Client: The target is a MipA/OmpV family protein from Burkholderiaceae.

Target sequence: RGLVAVRAGVTLFNAAELSVTIDTPVTHTSRGVSGHMDLAVPVFKTSQHEVIVTGTVHAGSGRYTQTFYGVTDAQSMTSRFRPYSTSGGIDSASMAIAWNWTLSRHWSVLATGGVTRLLGRYGDSPIVQSRSNYYGIAGVTYKF

Starting minibinder: QPPPPPRAKERVLDYLRRQGVRRIVEVTVVEVEDEDGLTAIFSIIERDDDGPTLHVFRVYETDQLRPLNQ

A model of the two together, with the target as the first chain:
Amino acid sequence: RGLVAVRAGVTLFNAAELSVTIDTPVTHTSRGVSGHMDLAVPVFKTSQHEVIVTGTVHAGSGRYTQTFYGVTDAQSMTSRFRPYSTSGGIDSASMAIAWNWTLSRHWSVLATGGVTRLLGRYGDSPIVQSRSNYYGIAGVTYKF
Amino acid sequence: QPPPPPRAKERVLDYLRRQGVRRIVEVTVVEVEDEDGLTAIFSIIERDDDGPTLHVFRVYETDQLRPLNQ
Repeated sequence: RGLVAVRAGVTLFNAAELSVTIDTPVTHTSRGVSGHMDLAVPVFKTSQHEVIVTGTVHAGSGRYTQTFYGVTDAQSMTSRFRPYSTSGGIDSASMAIAWNWTLSRHWSVLATGGVTRLLGRYGDSPIVQSRSNYYGIAGVTYKF
Repeated sequence: QPPPPPRAKERVLDYLRRQGVRRIVEVTVVEVEDEDGLTAIFSIIERDDDGPTLHVFRVYETDQLRPLNQ
């Protein structure tokens, strides 16, 4: 499975970053084209600590959104779910808070928490059990 | 119908990009799915002018979608 991502971004007010990412599958197992736009805002920064709040909107092509939120007639026949069709568009938005702590010249740690919410008709799909999903990231970095 | 793609890898890679990481040499991912969501552990090695840097991340994400064939 292969994926090519193209990213471009700009810095606003010497701090915030606005970026756009387009993800395109490059193999026959393609699930359609998707992309997202992010606004990352540092809200606290010292020599050892940085806190960044990021807002994200995500969009997918019709093939992408039908794959993940749709139910085809064939799928409906082999499941308990009714058929459901989607077209391309903005399918979700998220917010996250990330904290980076530099303990020394070698060690740093990261903690992130966030929520993603399905928008509009994508959340109305019969296979959706929760319009909101939550995520957490914890990490350790060692520079040799 | 496939499960929704886990967005954990994208979130980790976006974080590293914001930190200025440009060259990733190795990525190892272990994914575990349970009834409440997906857990992924990333081991990422990057190399820059100052030498190698190791990142190890654990990502947890809840499910939003029901599988078509439970």

Consultant: All structures and binding changes here are computed predictions for each variant, not measurements.

Client: What does the binder substitution Q1M do?

Consultant: Q1, in the opening loop, grazes target T67 and Q75. Computed binding stays about level. Methionine finds no steady partner, and the parent sequence is kept.

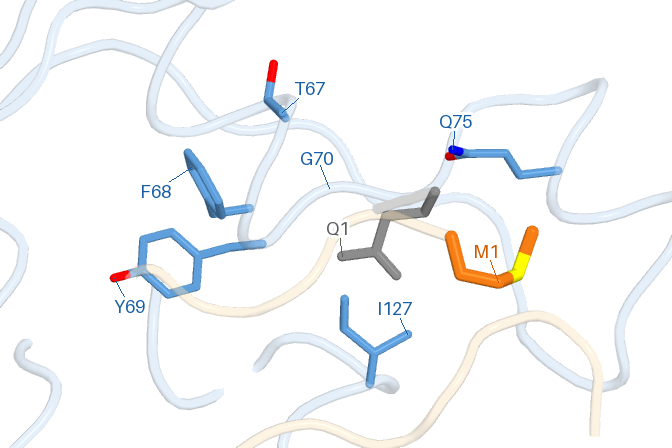
Q1M near target T67, F68 and Q75, with the old side chain gray, the new one orange and target residues blue. The close-ups each come from a single predicted structure, whose polar contacts are dashed; the text goes by what most predictions agree on, which may be fewer bonds.

Client: And P67F?

Consultant: This loop proline only brushes target F81. Computed binding hardly moves. Phenylalanine makes the same marginal contact despite its larger ring.

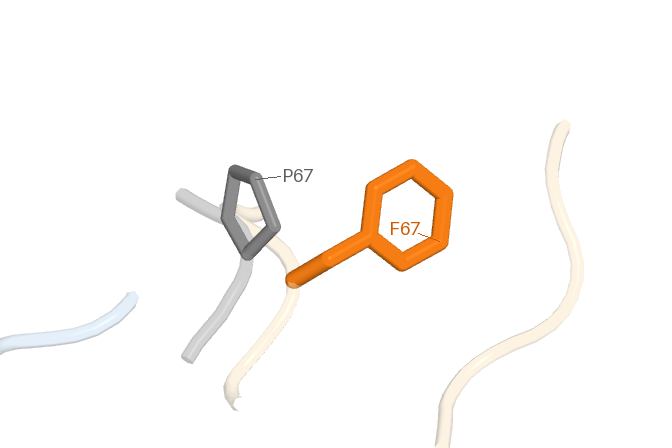
P67F, with no target residue close enough to draw.

Client: What about E10Q+Q19N, in the first helix?

Consultant: E10 sits near the similarly charged target D23, and Q19 skims target E50. Computed binding is essentially unchanged. Q10 hydrogen-bonds to D23 and N19 grazes target N100, so relieving the repulsion brings no evident gain in this pair.

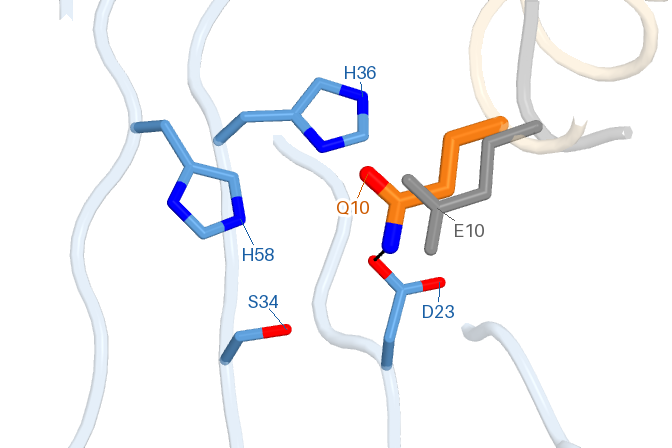
E10Q with target D23, S34, H36 and H58.

Client: How does E61T fare?

Consultant: E61, on the binder's third strand, hydrogen-bonds to target N133 and rests against it and Y135. Computed binding goes down. Threonine bonds to target N133 and the Y134 backbone, but binder R7 loses its salt bridge to target D91. The negative charge at 61 may matter more than an added hydrogen bond.

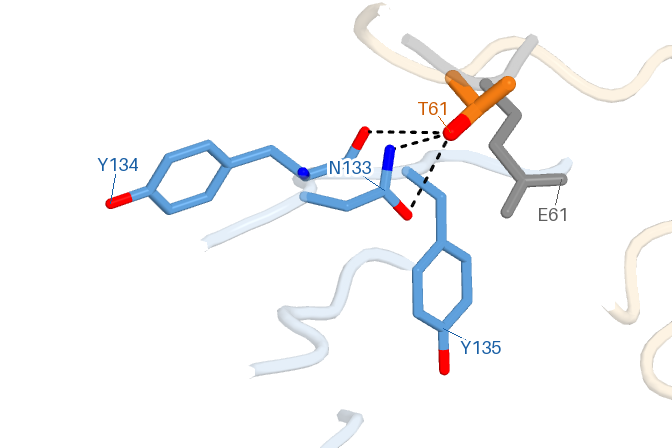
E61T with target N133, Y134 and Y135.

Client: What happens with P52L+D63N?

Consultant: P52, on the same strand, lies against target F144 and pairs with its backbone, while loop residue D63 barely reaches target Q129. Computed binding goes up, and this becomes the parent sequence. L52 retains the backbone pairing, and the N63 backbone bonds to Q129. The strand and following loop may settle better, but neither substitution can be credited alone.

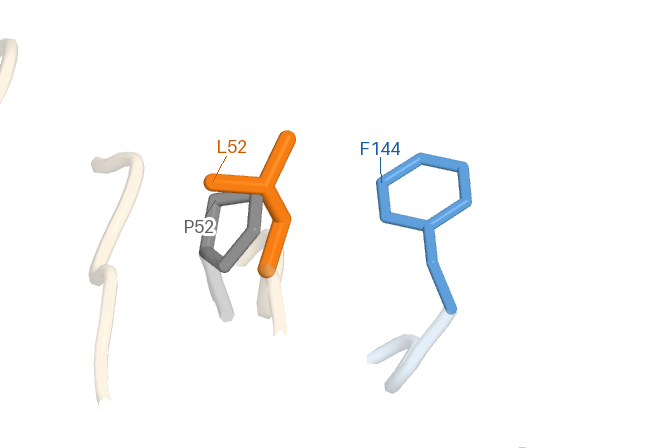
P52L beside target F144.

Client: And Q1M on this parent sequence?

Consultant: Q1 now just skims target Q75. There is little change in computed binding. Methionine only grazes target T67 and Q75, probably burying little surface.

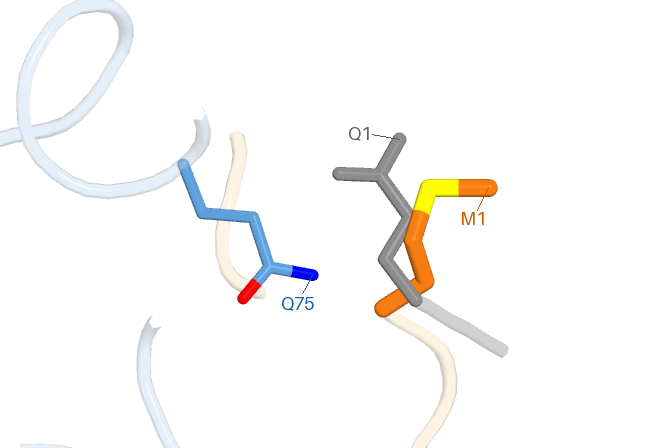
Q1M beside target Q75.

Client: The next step is E61D.

Consultant: E61 bonds to target N133 and leans on Y135. Computed binding holds steady. Aspartate preserves both contacts and the charge, so a shorter acid seems sufficient. The parent sequence keeps E61.

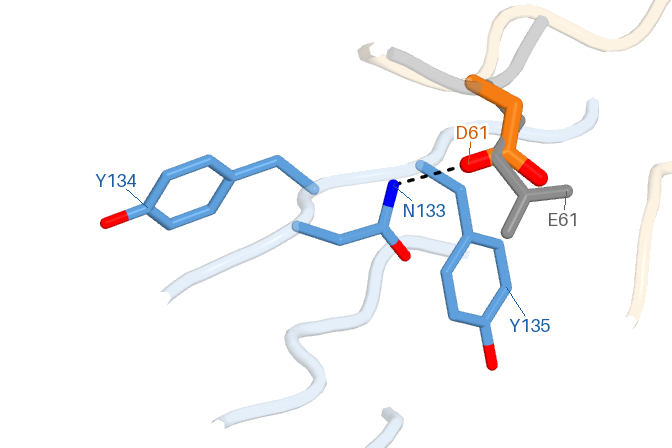
E61D with target N133, Y134 and Y135.

Client: What does D14L do?

Consultant: Helix residue D14 forms a salt bridge with target R7. Computed binding remains about the same. Leucine scarcely touches that arginine, suggesting the bridge is dispensable.

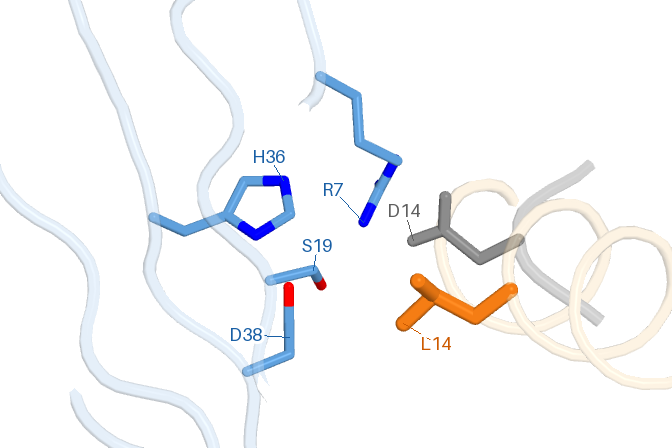
D14L with target R7, S19, H36 and D38.

Client: And L52Y?

Consultant: L52 pairs with the backbone of target F144. Computed binding barely shifts. Tyrosine makes the same bond, as expected of a contact that runs through the main chain.

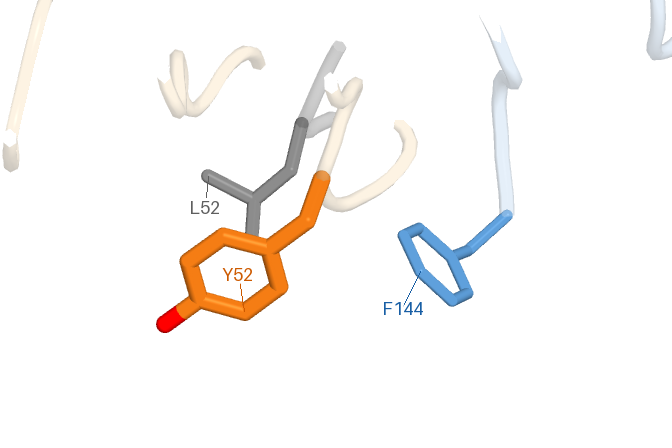
L52Y beside target F144.

Client: How about P5R+H55F?

Consultant: P5, early in the helix, rests on target F68; strand residue H55 touches and hydrogen-bonds to target T141. The pair leaves computed binding about level. R5 only brushes the target, F55 still lies against T141 without the bond, and binder D48 gains a salt bridge to target K143. Gains and losses may cancel.

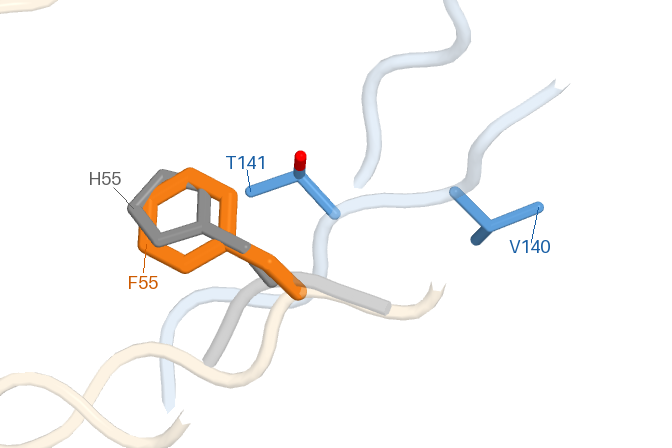
H55F with target V140 and T141.

Client: What comes of Y15I?

Consultant: Y15, in the helix, hydrogen-bonds to target N100 and sits against L110. Computed binding goes up, giving a new parent sequence. Isoleucine gives up the bond but contacts both target L110 and I137, and binder R11 also reaches I137. A compact aliphatic side chain probably fits this hydrophobic patch better than a large ring with a polar tip.

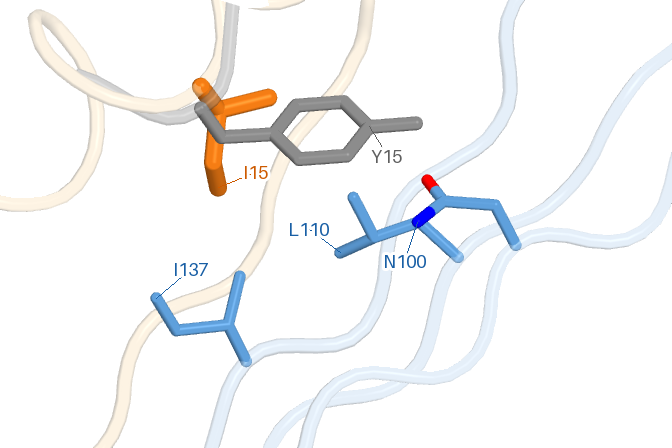
Y15I with target N100, L110 and I137.

Client: And V59I+E61R?

Consultant: On the third strand, V59 touches target I137, while E61 engages target N133 and Y135. Computed binding goes down sharply. I59 still meets I137 and R61 still meets Y135, but the side-chain bond to N133 disappears, as do several helix contacts. Charge reversal is a plausible cause, though added bulk at 59 may contribute.

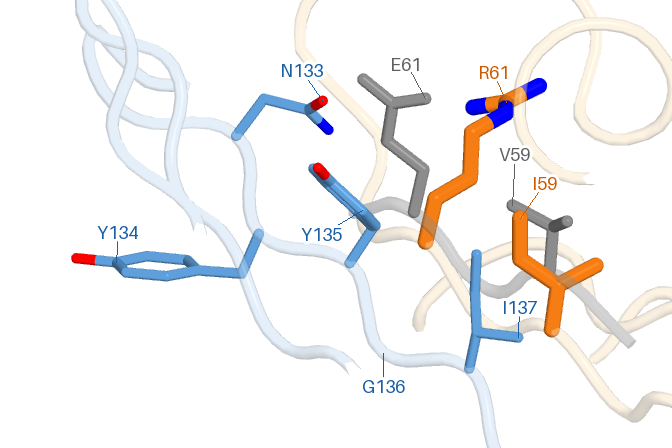
V59I+E61R with target N133, Y135 and I137.

Client: What about E61D with I15 in place?

Consultant: E61 still bonds to target N133 and lies against Y135. Computed binding is much the same. D61 keeps the bond but loses the Y135 packing, while binder R7 gains a bond to N133, perhaps compensating. The substitution is not adopted at this step.

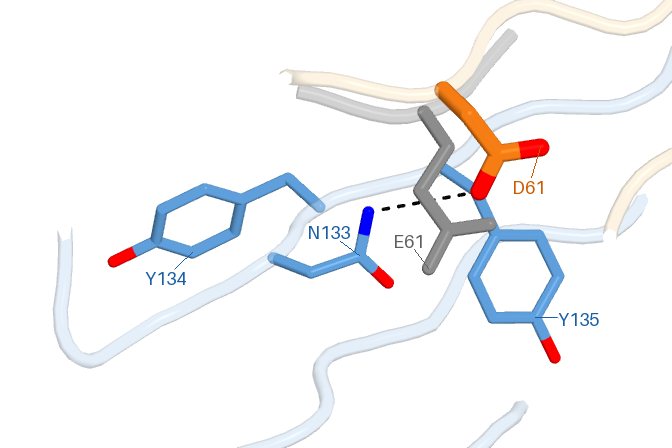
E61D with target N133, Y134 and Y135.

Client: And V59A?

Consultant: V59 rests on target I137. No real change in computed binding follows. Alanine barely reaches target G136 and I137, while binder F57 regains contact with target L110. The valine's packing seems not to be essential.

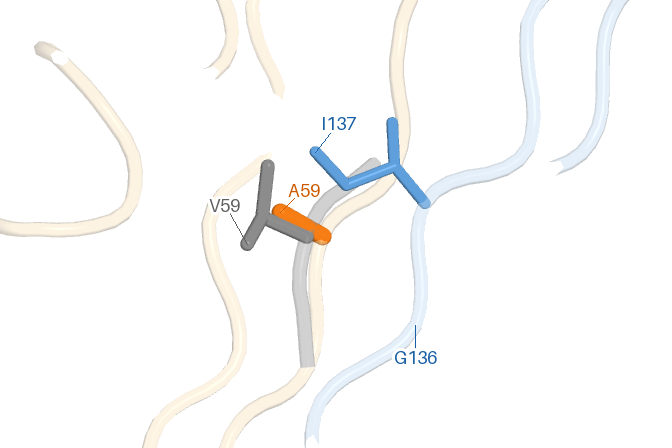
V59A with target G136 and I137.

Client: How does P2W+R11N fare?

Consultant: Loop residue P2 grazes target R31; helix residue R11 bonds to target Y135 and lies across it and I137. Computed binding goes down a long way. W2 only brushes target F68. N11 keeps the Y135 contacts, but both it and binder I15 lose I137. Arginine's long chain may help seat the helix, although the tryptophan could share the blame.

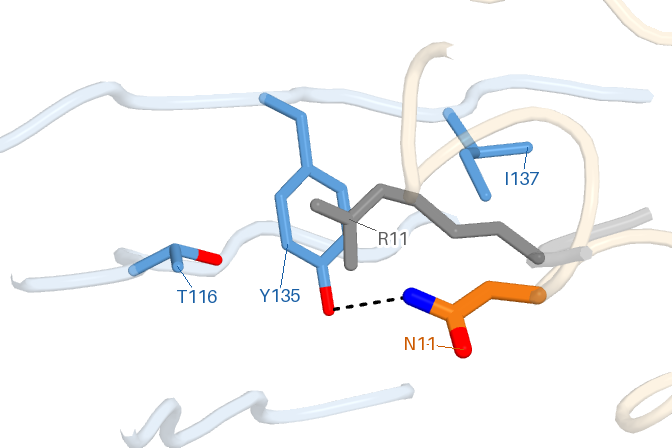
R11N with target T116, Y135 and I137.

Client: The next step is R58V+E61D.

Consultant: R58 pairs with the backbone of target A138, and E61 contacts target N133 and Y135. Computed binding goes up, and both substitutions enter the parent sequence. V58 keeps the pairing, D61 keeps the N133 bond, and binder F57 settles onto target L110. E61D alone is neutral on the same background, which points to R58V or the combination. Valine's preference for strands may steady the pairing.

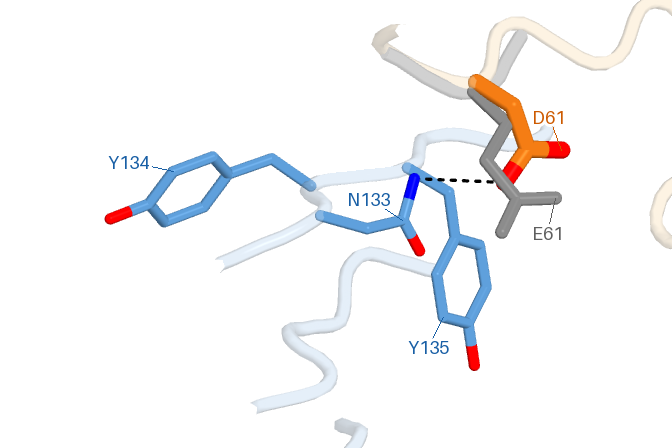
E61D with target N133, Y134 and Y135.

Client: What does P5I+I15M do?

Consultant: P5 lies against target F68, and I15 against target L110 and I137. With this pair, computed binding goes down. I5 moves to target T116 and N133, M15 retains both partners, and binder R11 loses I137. The helix may sit differently, but the two effects cannot be separated.

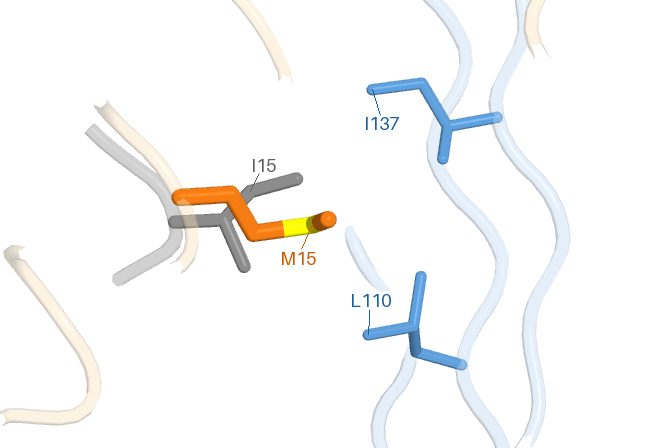
I15M with target L110 and I137.

Client: And V59I by itself?

Consultant: V59 contacts target I137. Computed binding goes down. Isoleucine keeps that contact, and binder R17 loses a salt bridge to target E17. The local contacts don't explain the drop, but since alanine is tolerated, space here may be limited.

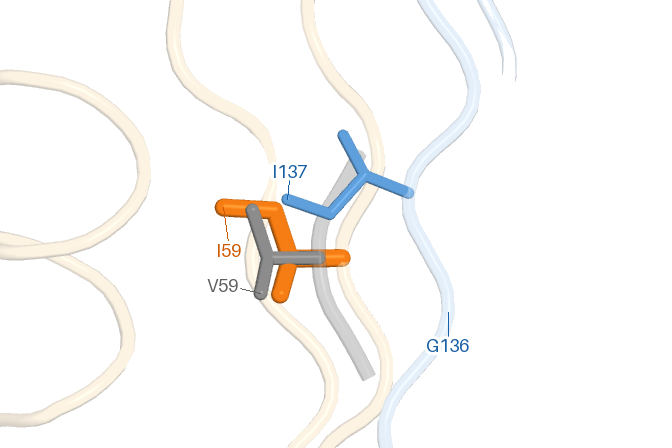
V59I with target G136 and I137.

Client: What about P6E?

Consultant: P6, near the start of the helix, has no steady target contact. Computed binding goes up, and E6 joins the parent sequence. Glutamate forms a salt bridge with target R31, likely giving this end of the helix an anchor. Nearby contacts rearrange too: the binder's Q1 backbone bonds to target Y69, while binder P5 leaves target F68.

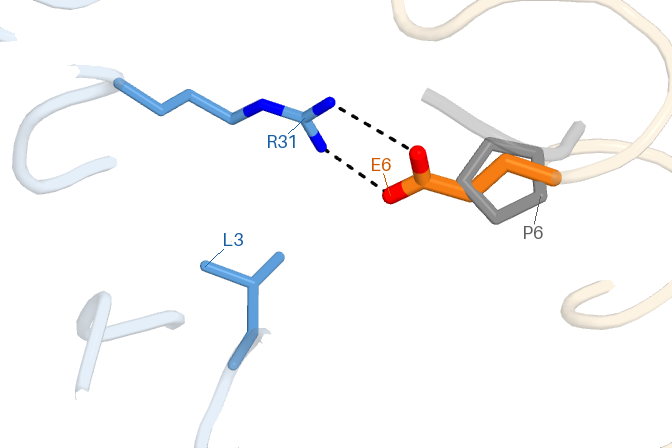
P6E with target L3 and R31.

Client: Which design is best overall?

Consultant: The one carrying P6E+Y15I+P52L+R58V+E61D+D63N. Its computed binding is far above the starting design's, and its interface is predicted with confidence.

Final sequence: QPPPPERAKERVLDILRRQGVRRIVEVTVVEVEDEDGLTAIFSIIERDDDGLTLHVFVVYDTNQLRPLNQ

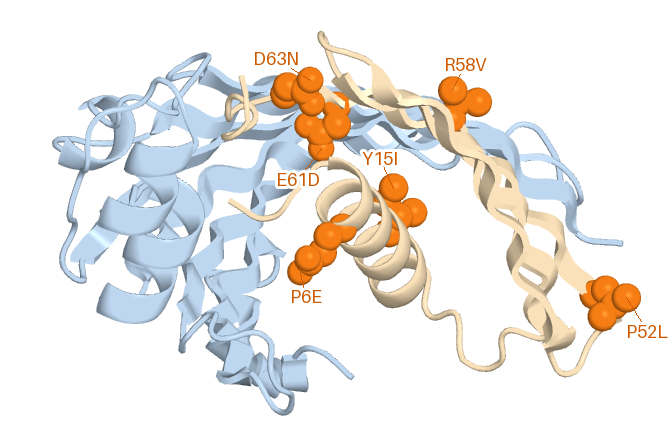
The final complex, with the target pale blue, the binder pale orange and side chains that differ from the start as orange spheres.

Client: So what does this target want from a binder?

Consultant: The predictions favor a strand that extends the target's sheet, with binder positions 52, 54, 56, 58, 60 and 62 pairing backbone to backbone along target F144 to Y134. Leucine or tyrosine serves at 52, and valine suits 58 alongside D61. Beyond the strand, binder Q64, L65, R66 and L68 hold the target's loop around I127 and the surface near F81, though no step tests them.

Among side chains, the predictions favor isoleucine at 15, joining binder F57 on target L110 and I137; an acid at 61 that bonds to target N133; valine or alanine at 59; and glutamate at 6, facing target R31. Binder R11 looks worth keeping across target Y135 and I137.

They argue against threonine at 61 and isoleucine at 59, and against the pairs V59I+E61R, P2W+R11N and P5I+I15M. Hydrophobic substitutions at the loosely engaged binder positions 1 and 67 bring no predicted gain.